Target, an NADPH-dependent FMN reductase from Lactobacillales: MKTVVISGSNVGTKSRVAADEYIRQAKIYRPDADMELIDLAEKDMVFSDGRNYFEYPGDTAQVLKTIMAADVLVFTMPTFQASYPATVKNLFDLLPVNAFRDKVVGVINTAGSPRHYLMVETQLMPILNYNEGHCRQQVRLY

Starting design, a 68-residue minibinder: MIKYLFVADFDLESGDFQFDIYRFKDGKMERLLSYRSKNGDEKSFREVVLLPEEVSDEKIEELIERFR

Here is the predicted structure of the unmutated complex.
């Protein structure tokens, strides 16, 4: 079982500090936990152009393959007015529609926002739940 | 479909945090926990960290009970 922690901001240090702390705390419980850190500020990611995720050059394909192989994904990011950073949106655009299937997803926001509930329902759920639409008709509106 | 989503917000200056857990089951999303800290709470960032190897319905229910 593999955990991938993704520091999702190119600006400032709080996203990376939160990612490092999550890994540190997890390793206290499980020193042998299979964990990998991806700091998007250190990666040369291209914009999506519709090709298959494994066909992108360099860092882009490597990051996407690592995410696809993970069982747990943890994103750390600053608050951007009840939304996620553009670097994270691009990552979602690069991934195939089934990227989050059967995974556990965590989001850690480093600058407390009374509106993270709105971010979850209006911004994250459409993307995460998109993979759900290939299984069966939903019985509840969001 | 993802199985669980957890969302944590930390205000590093005040020490306040908020922690929500969502479950996705049978094409539905359900919010299982919504917790907001108060000044003086003993809860910490460590208590909201979920180890992926231990994530199960039973462990999630135990976590929810600690935050009630």
């Amino acid at each position: 079982m593999k955990t991938v922690v993704i520091s999702g901001s190119n600006v400032g240090t709080k996203s990376r500090v939160a990612a490092d702390e999550y890994i540190r705390q997890a390793k206290i419980y499980r020193p042998d936990a299979d964990m990998e850190l991806i700091d998007l500020a250190e990666k040369d990611m291209v914009f999506s152009d519709g090709r298959n995720y494994f066909e992108y050059p360099g860092d882009t394909a490597q990051v996407l393959k690592t995410i696809m192989a993970a069982d747990v994904l943890v994103f750390t990011m600053p608050t951007f007015q009840a939304s996620y950073p553009a670097t994270v949106k691009n990552l979602f655009d690069l991934l195939p529609v089934n990227a989050f299937r059967d995974k556990v997803v965590g989001v850690i926001n480093t600058a407390g926002s009374p509106r993270h509930y709105l971010m979850v329902e209006t911004q994250l759920m459409p993307i995460l739940n998109y993979n759900e639409g290939h299984c069966r008709q939903q019985v509840r509106l969001y | 479909m993802i199985k669980y989503l957890f969302v944590a917000d930390f205000d590093l200056e005040s020490g306040d945090f908020q922690f929500d857990i969502y479950r996705f089951k049978d094409g539905k999303m359900e919010r299982l926990l919504s917790y907001r800290s108060k000044n003086g709470d003993e809860k910490s960032f460590r208590e909201v960290v979920l180890l992926p190897e231990e994530v199960s319905d039973e462990k999630i229910e135990e976590l929810i009970e600690r935050f009630r």

The site centred on the target strand from V104 to N109, with which the binder's first strand paired through backbone hydrogen bonds. On one side, the binder's sheet covered the target helix bearing H116, V120, M125 and L128. On the other, the binder's first helix lay against target E21, Y22 and Q25.

All structures and binding outcomes here were computed, and none was measured. Each candidate was compared with the template, meaning the best design up to that point. Mutated positions always belong to the binder.

The first candidate combined D20R in the second strand with V48F in the first helix. D20 had only grazed target H116, and V48 had no lasting contact. The pair was predicted to be helpful and became the template. R20 lay against target Y117 and formed a salt bridge with target E121, while F48 showed no consistent contact in this model. A long, positive side chain plausibly suited that aromatic and acidic patch better than a short acid, though the two mutations were not separated.

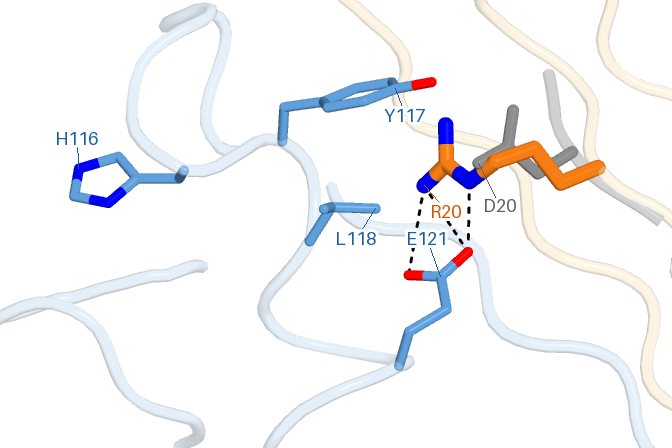
D20R near target H116, Y117, L118 and E121, with the old side chain in gray, the new one in orange and target residues in blue. Throughout, dashed lines are the polar contacts of just the one model drawn; the description keeps to bonds found in a majority of the models.

E53Q changed a first-helix glutamate that had touched target M1 and hydrogen-bonded to target T3. It was predicted to be harmless, with no real gain, so the template stayed. Q53 bonded to target T3 and Y22. An amide can hydrogen-bond much as a carboxylate does, which may be why the charge was dispensable here.

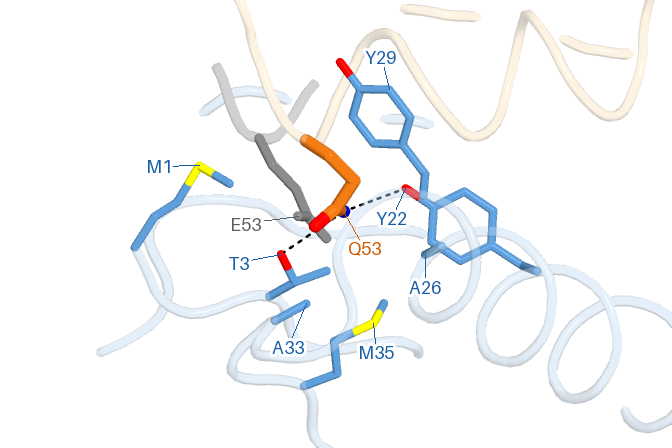
E53Q with target M1, T3, Y22 and A26.

L5Y and D9E, both in the first strand, came with R20K. L5 had rested on target V105 and M125, D9 had hydrogen-bonded to target N109, and R20 had engaged target Y117 and E121. The prediction for this set was very harmful. Y5 additionally reached target L128 and N129, but E9 only brushed N109, and K20 bonded to the Y117 backbone with no salt bridge. The binder also shifted, and its N-terminus lost contacts with target F100, D102 and V105. Larger side chains on the pairing strand may have displaced it, but no single mutation could be blamed.

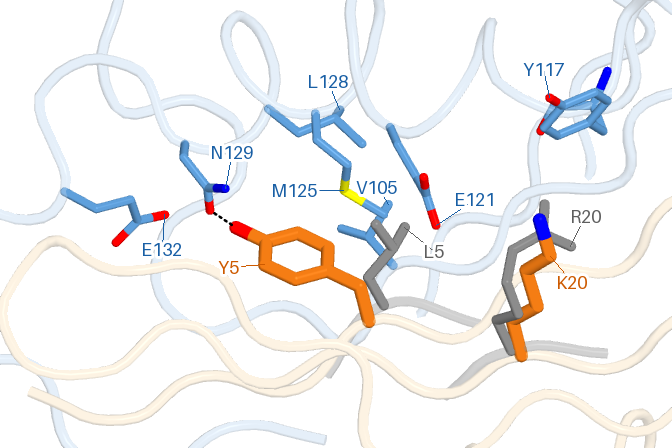
L5Y and R20K among target V105, Y117, E121, M125, L128 and N129.

P52T replaced a first-helix proline that had sat loosely near target M1, Y22, V72 and V104. This mutation was predicted to be helpful and was carried forward. T52 settled against target Y22, and neighbouring binder E53 gained packing and a hydrogen bond with the same tyrosine. Proline lacks the backbone NH that a helix uses, so removing it may have let this turn fit the target more closely.

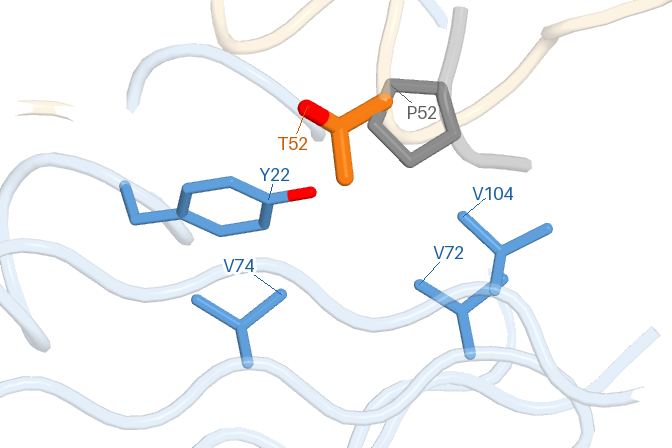
P52T beside target Y22, V72, V74 and V104.

F48L shrank a side chain that, in the current template, leaned on target I108. Leucine was predicted to be harmful and was dropped. L48 made no lasting contact with the target, suggesting that it took the reach of the aromatic ring to span the gap between the binder helix and the target strand.

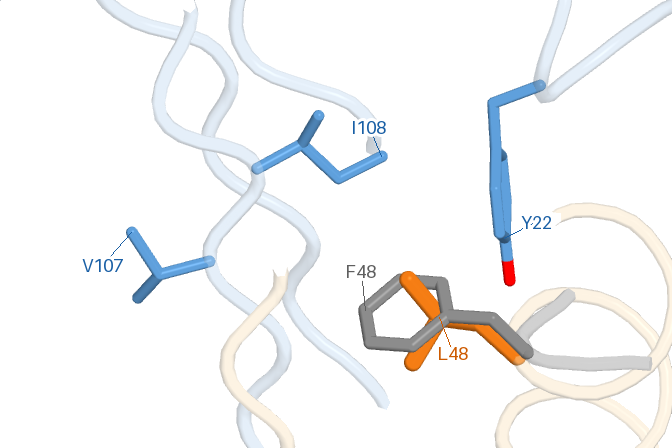
F48L with target Y22, V107 and I108.

The next candidate paired M1D with E53L. Binder M1 had made backbone hydrogen bonds to target D102 and E132. E53 had bonded to target T3 and Y22 and formed a salt bridge with target R30. Together the mutations were predicted to be harmless but no improvement, and neither was kept. D1 retained the backbone bonds and gained a salt bridge to target R136, though it also lay near the like charge of E132. L53 traded its polar bonds for nonpolar contact with target T3 and A26. Gains and losses may have cancelled.

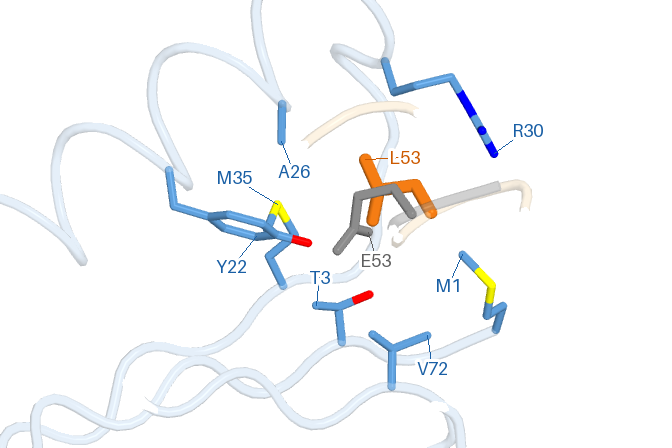
E53L among target T3, Y22, A26 and R30.

L12I, K28L and F45V were made together. Loop residue L12 had touched target K14, K28 had no regular partner, and F45 in the first helix had fitted against target E21, Y22, Q25 and I108. The combination was predicted to be harmful. I12 still touched K14 and L28 remained away from the target, whereas V45 held none of the phenylalanine's contacts. Loss of that ring was the likeliest cause, although it was not tested alone.

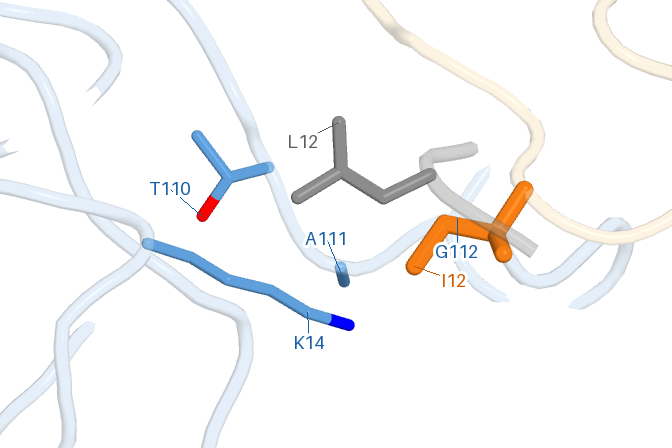
L12I near target K14, T110, A111 and G112.

R46K altered a first-helix arginine that had lain along target Q25 and hydrogen-bonded to it. Although conservative, the swap was predicted to be harmful. K46 scarcely reached Q25. Positive charge alone seemed insufficient, perhaps because lysine lacks arginine's length and its broad hydrogen-bonding head.

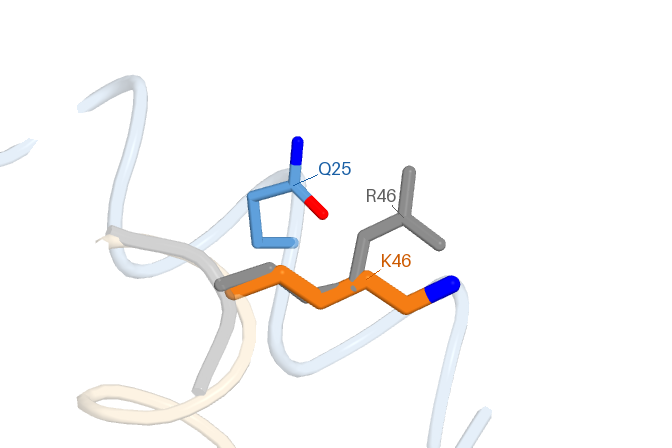
R46K beside target Q25.

F6L was combined with R20M. F6 had touched target V104 while pairing through its backbone with target V105 and V107. R20 had contacted target Y117 and L118 and formed the salt bridge to E121. This candidate was predicted to be harmless, level with the template, and was not adopted. L6 preserved the strand pairing, and M20 still lay on Y117. Binder R31 picked up a salt bridge to target E121, which may have compensated for the one lost. A long side chain on Y117 may thus have mattered as much as the charge at position 20.

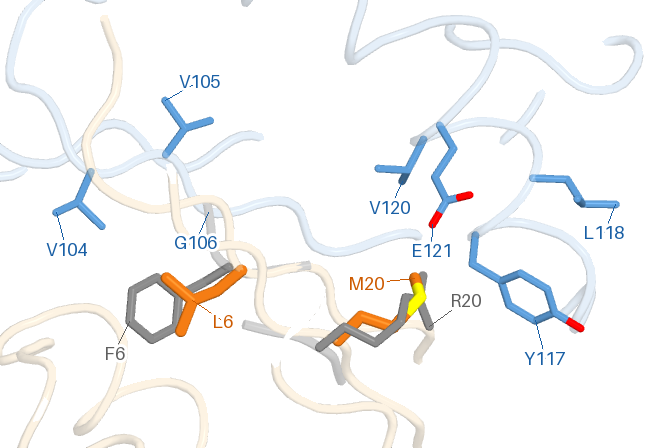
F6L and R20M with target V104, V105, Y117, L118 and E121.

Q18L changed a second-strand glutamine that had rested on target Y117. The leucine was predicted to be helpful, and it joined the template. L18 touched the same tyrosine and no new contacts appeared, so the contacts alone did not explain the gain. One reasonable inference was that a nonpolar side chain costs less than an amide to bury against an aromatic ring.

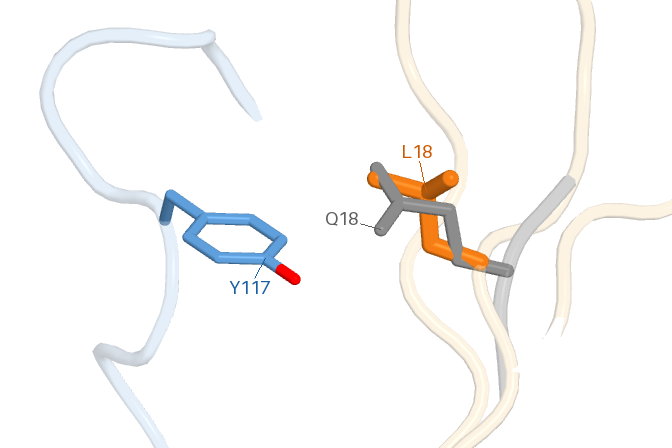
Q18L against target Y117.

D9N came with R36Y in the third strand. D9 had hydrogen-bonded to target N109, and R36 had no consistent contact. A harmful effect was predicted for the pair. N9 kept the N109 bond and added both packing and a bond to the backbone of target Y117, while Y36 found no partner. These contacts did not account for the decline, which could have come from either mutation.

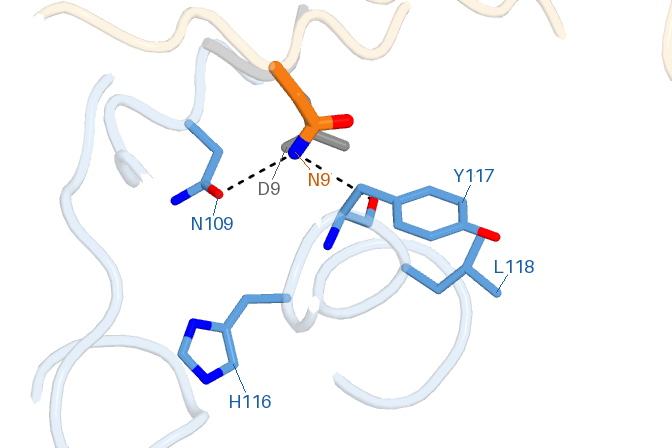
D9N near target N109, H116, Y117 and L118.

Another candidate joined E13D to R46K. Loop residue E13 had no lasting target contact, while R46 had bonded to target Q25 and lain against both Q25 and target Y29. These mutations were predicted to be harmful. D13 stayed clear of the target, and K46 touched only Q25, without the hydrogen bond. Nearby binder E42 also lost its links to target R24 and Q25. The earlier result for R46K alone pointed to the lysine as the probable cause.

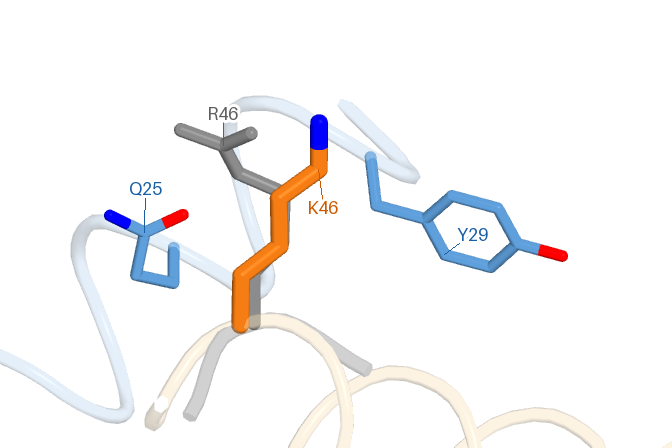
R46K with target Q25 and Y29.

R46L put a nonpolar residue in place of the same arginine, the partner of target Q25 and Y29. It was predicted to be harmful as well. L46 touched Q25 but could not hydrogen-bond to it and missed Y29, and binder E42 again lost its polar contacts. With both lysine and leucine falling short, this template appeared to benefit from arginine's combination of reach and hydrogen bonding.

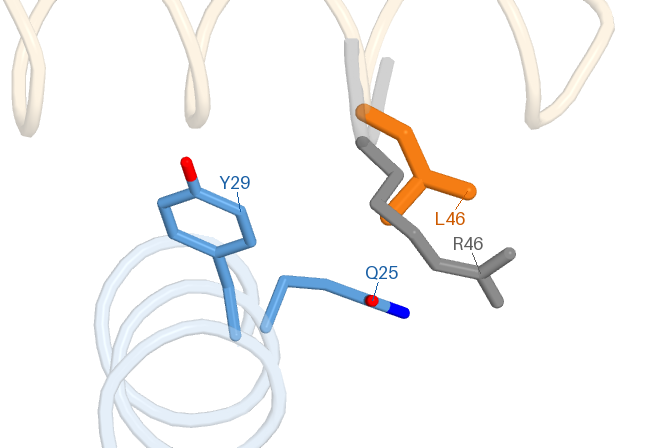
R46L with target Q25 and Y29.

K3L was tried with E53L. K3, just before the first strand, had touched target D102 and paired with the backbone of target K103. E53 had engaged target T3, Y22 and R30. The outcome was predicted to be very harmful. L3 contacted target K103, V104 and E132 but lost the backbone pairing, and L53 touched only target A26. Since E53L had been tolerated alongside M1D, disruption at the start of the paired strand was the stronger suspect, although the two losses may have compounded each other.

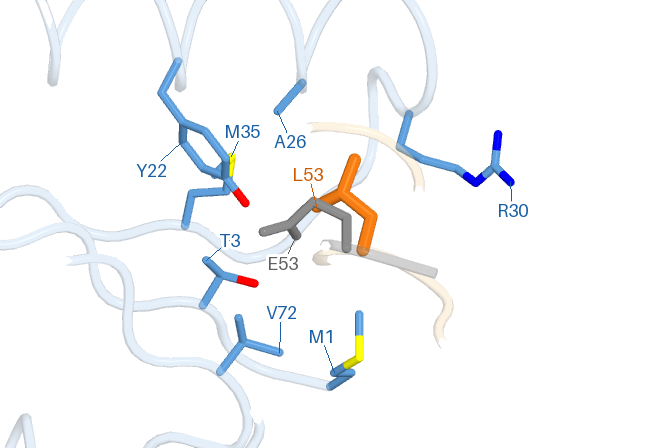
E53L among target T3, Y22, A26 and R30.

F10I, R46K and L63I made up the next candidate. F10, in the first strand, had touched target T110 and made backbone bonds to target N109 and G112. R46 had held target Q25 and Y29, and L63 in the second helix had no regular contact. Collectively they were predicted to be harmful. I10 reached target I108 and kept the N109 bond, but not the G112 bond. K46 hardly met Q25, and I63 stayed off the interface. Because R46K could explain the decline by itself, little was learned about the other two.

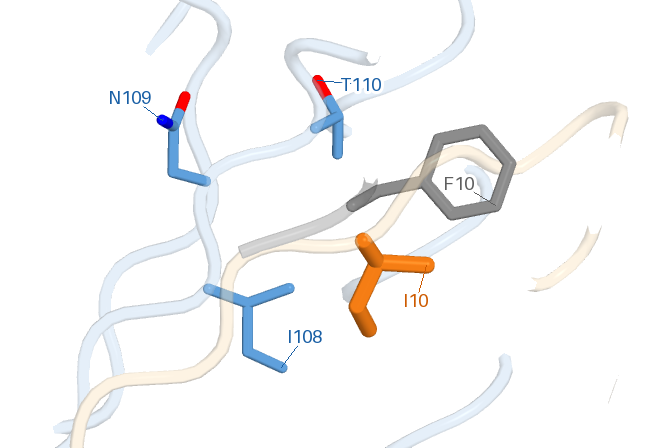
F10I near target I108, N109 and T110.

D9G removed the side chain from the first-strand residue that had bonded to target N109. By itself, this was predicted to be very harmful. G9 only skimmed target N109 and Y117, and adjacent binder A8 lost contact with target I108. Glycine gave up the hydrogen bond and probably loosened the strand. The N109 bond was unlikely to be the whole story, since asparagine had kept it in a candidate that also fared worse.

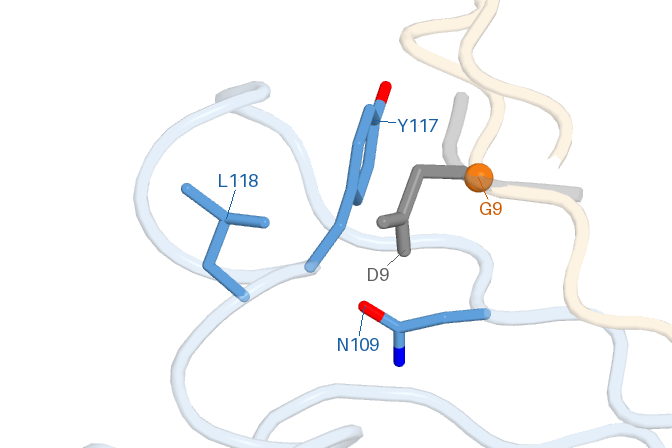
D9G with target N109, Y117 and L118.

F17L changed a second-strand residue that had no lasting contact with the target. It was predicted to be harmless, and with nothing gained the template was retained. L17 made no contact either, consistent with a position outside the interface that tolerated a smaller hydrophobic residue.

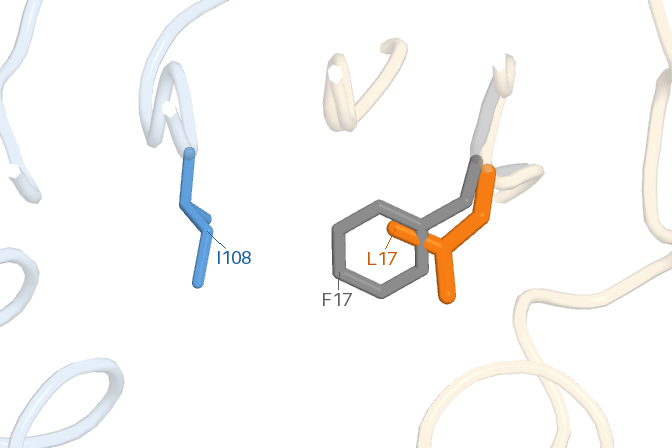
F17L with target I108.

V7I and F10I in the first strand were combined with L50E in the first helix. V7 had rested on target V120, F10 had touched target T110 and bonded to the N109 and G112 backbone, and L50 had lain against target Y29. The three were predicted to be helpful and were kept. I7 spanned target V120 and E121. I10 met target I108 and this time held both backbone bonds, while E50 stayed on Y29. Elsewhere, binder F48 reached target Y22 and binder E54 bonded to Y29, although R46 lost its packing on Q25. Isoleucine favors strands and may have filled both sides of the pairing better, but the credit could not be divided.

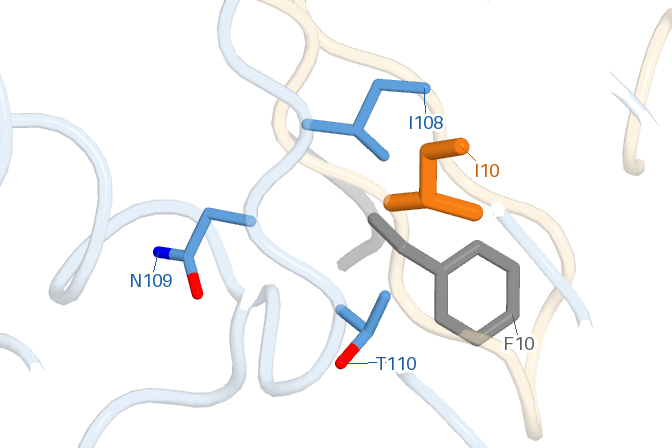
F10I near target I108, N109 and T110.

That candidate was the best overall, carrying V7I, F10I, Q18L, D20R, V48F, L50E and P52T. It was predicted to be a large improvement on the start, with a confidently modelled interface.

Final design: MIKYLFIADIDLESGDFLFRIYRFKDGKMERLLSYRSKNGDEKSFREFVELTEEVSDEKIEELIERFR

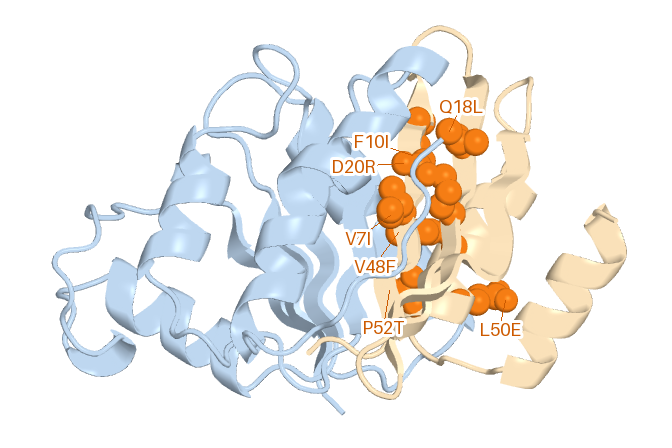
The final complex, with the target in pale blue, the binder in pale orange and side chains that differ from the start as orange spheres.

For this target, the predictions favored a binder whose N-terminus and first strand paired without interruption along the target backbone from D102 to G112. The best design lined that segment with aliphatic residues at 2, 5, 7 and 10, and kept K3 and D9. Over target Y117, the predictions favored leucine at 18 and a long side chain at 20, where arginine could also pair with target E121. In the first helix they favored aromatic rings at 45 and 48 against target Y22 and I108, and threonine over proline at 52. Arginine at 46 outperformed lysine and leucine, although it made no steady contact in the final model. Position 53 was more flexible, with glutamate linking target T3, Y22 and R30 but glutamine tolerated. The changes to avoid were glycine at 9, smaller side chains at 48 and probably 45, and combinations that shifted the first strand or broke its backbone pairing.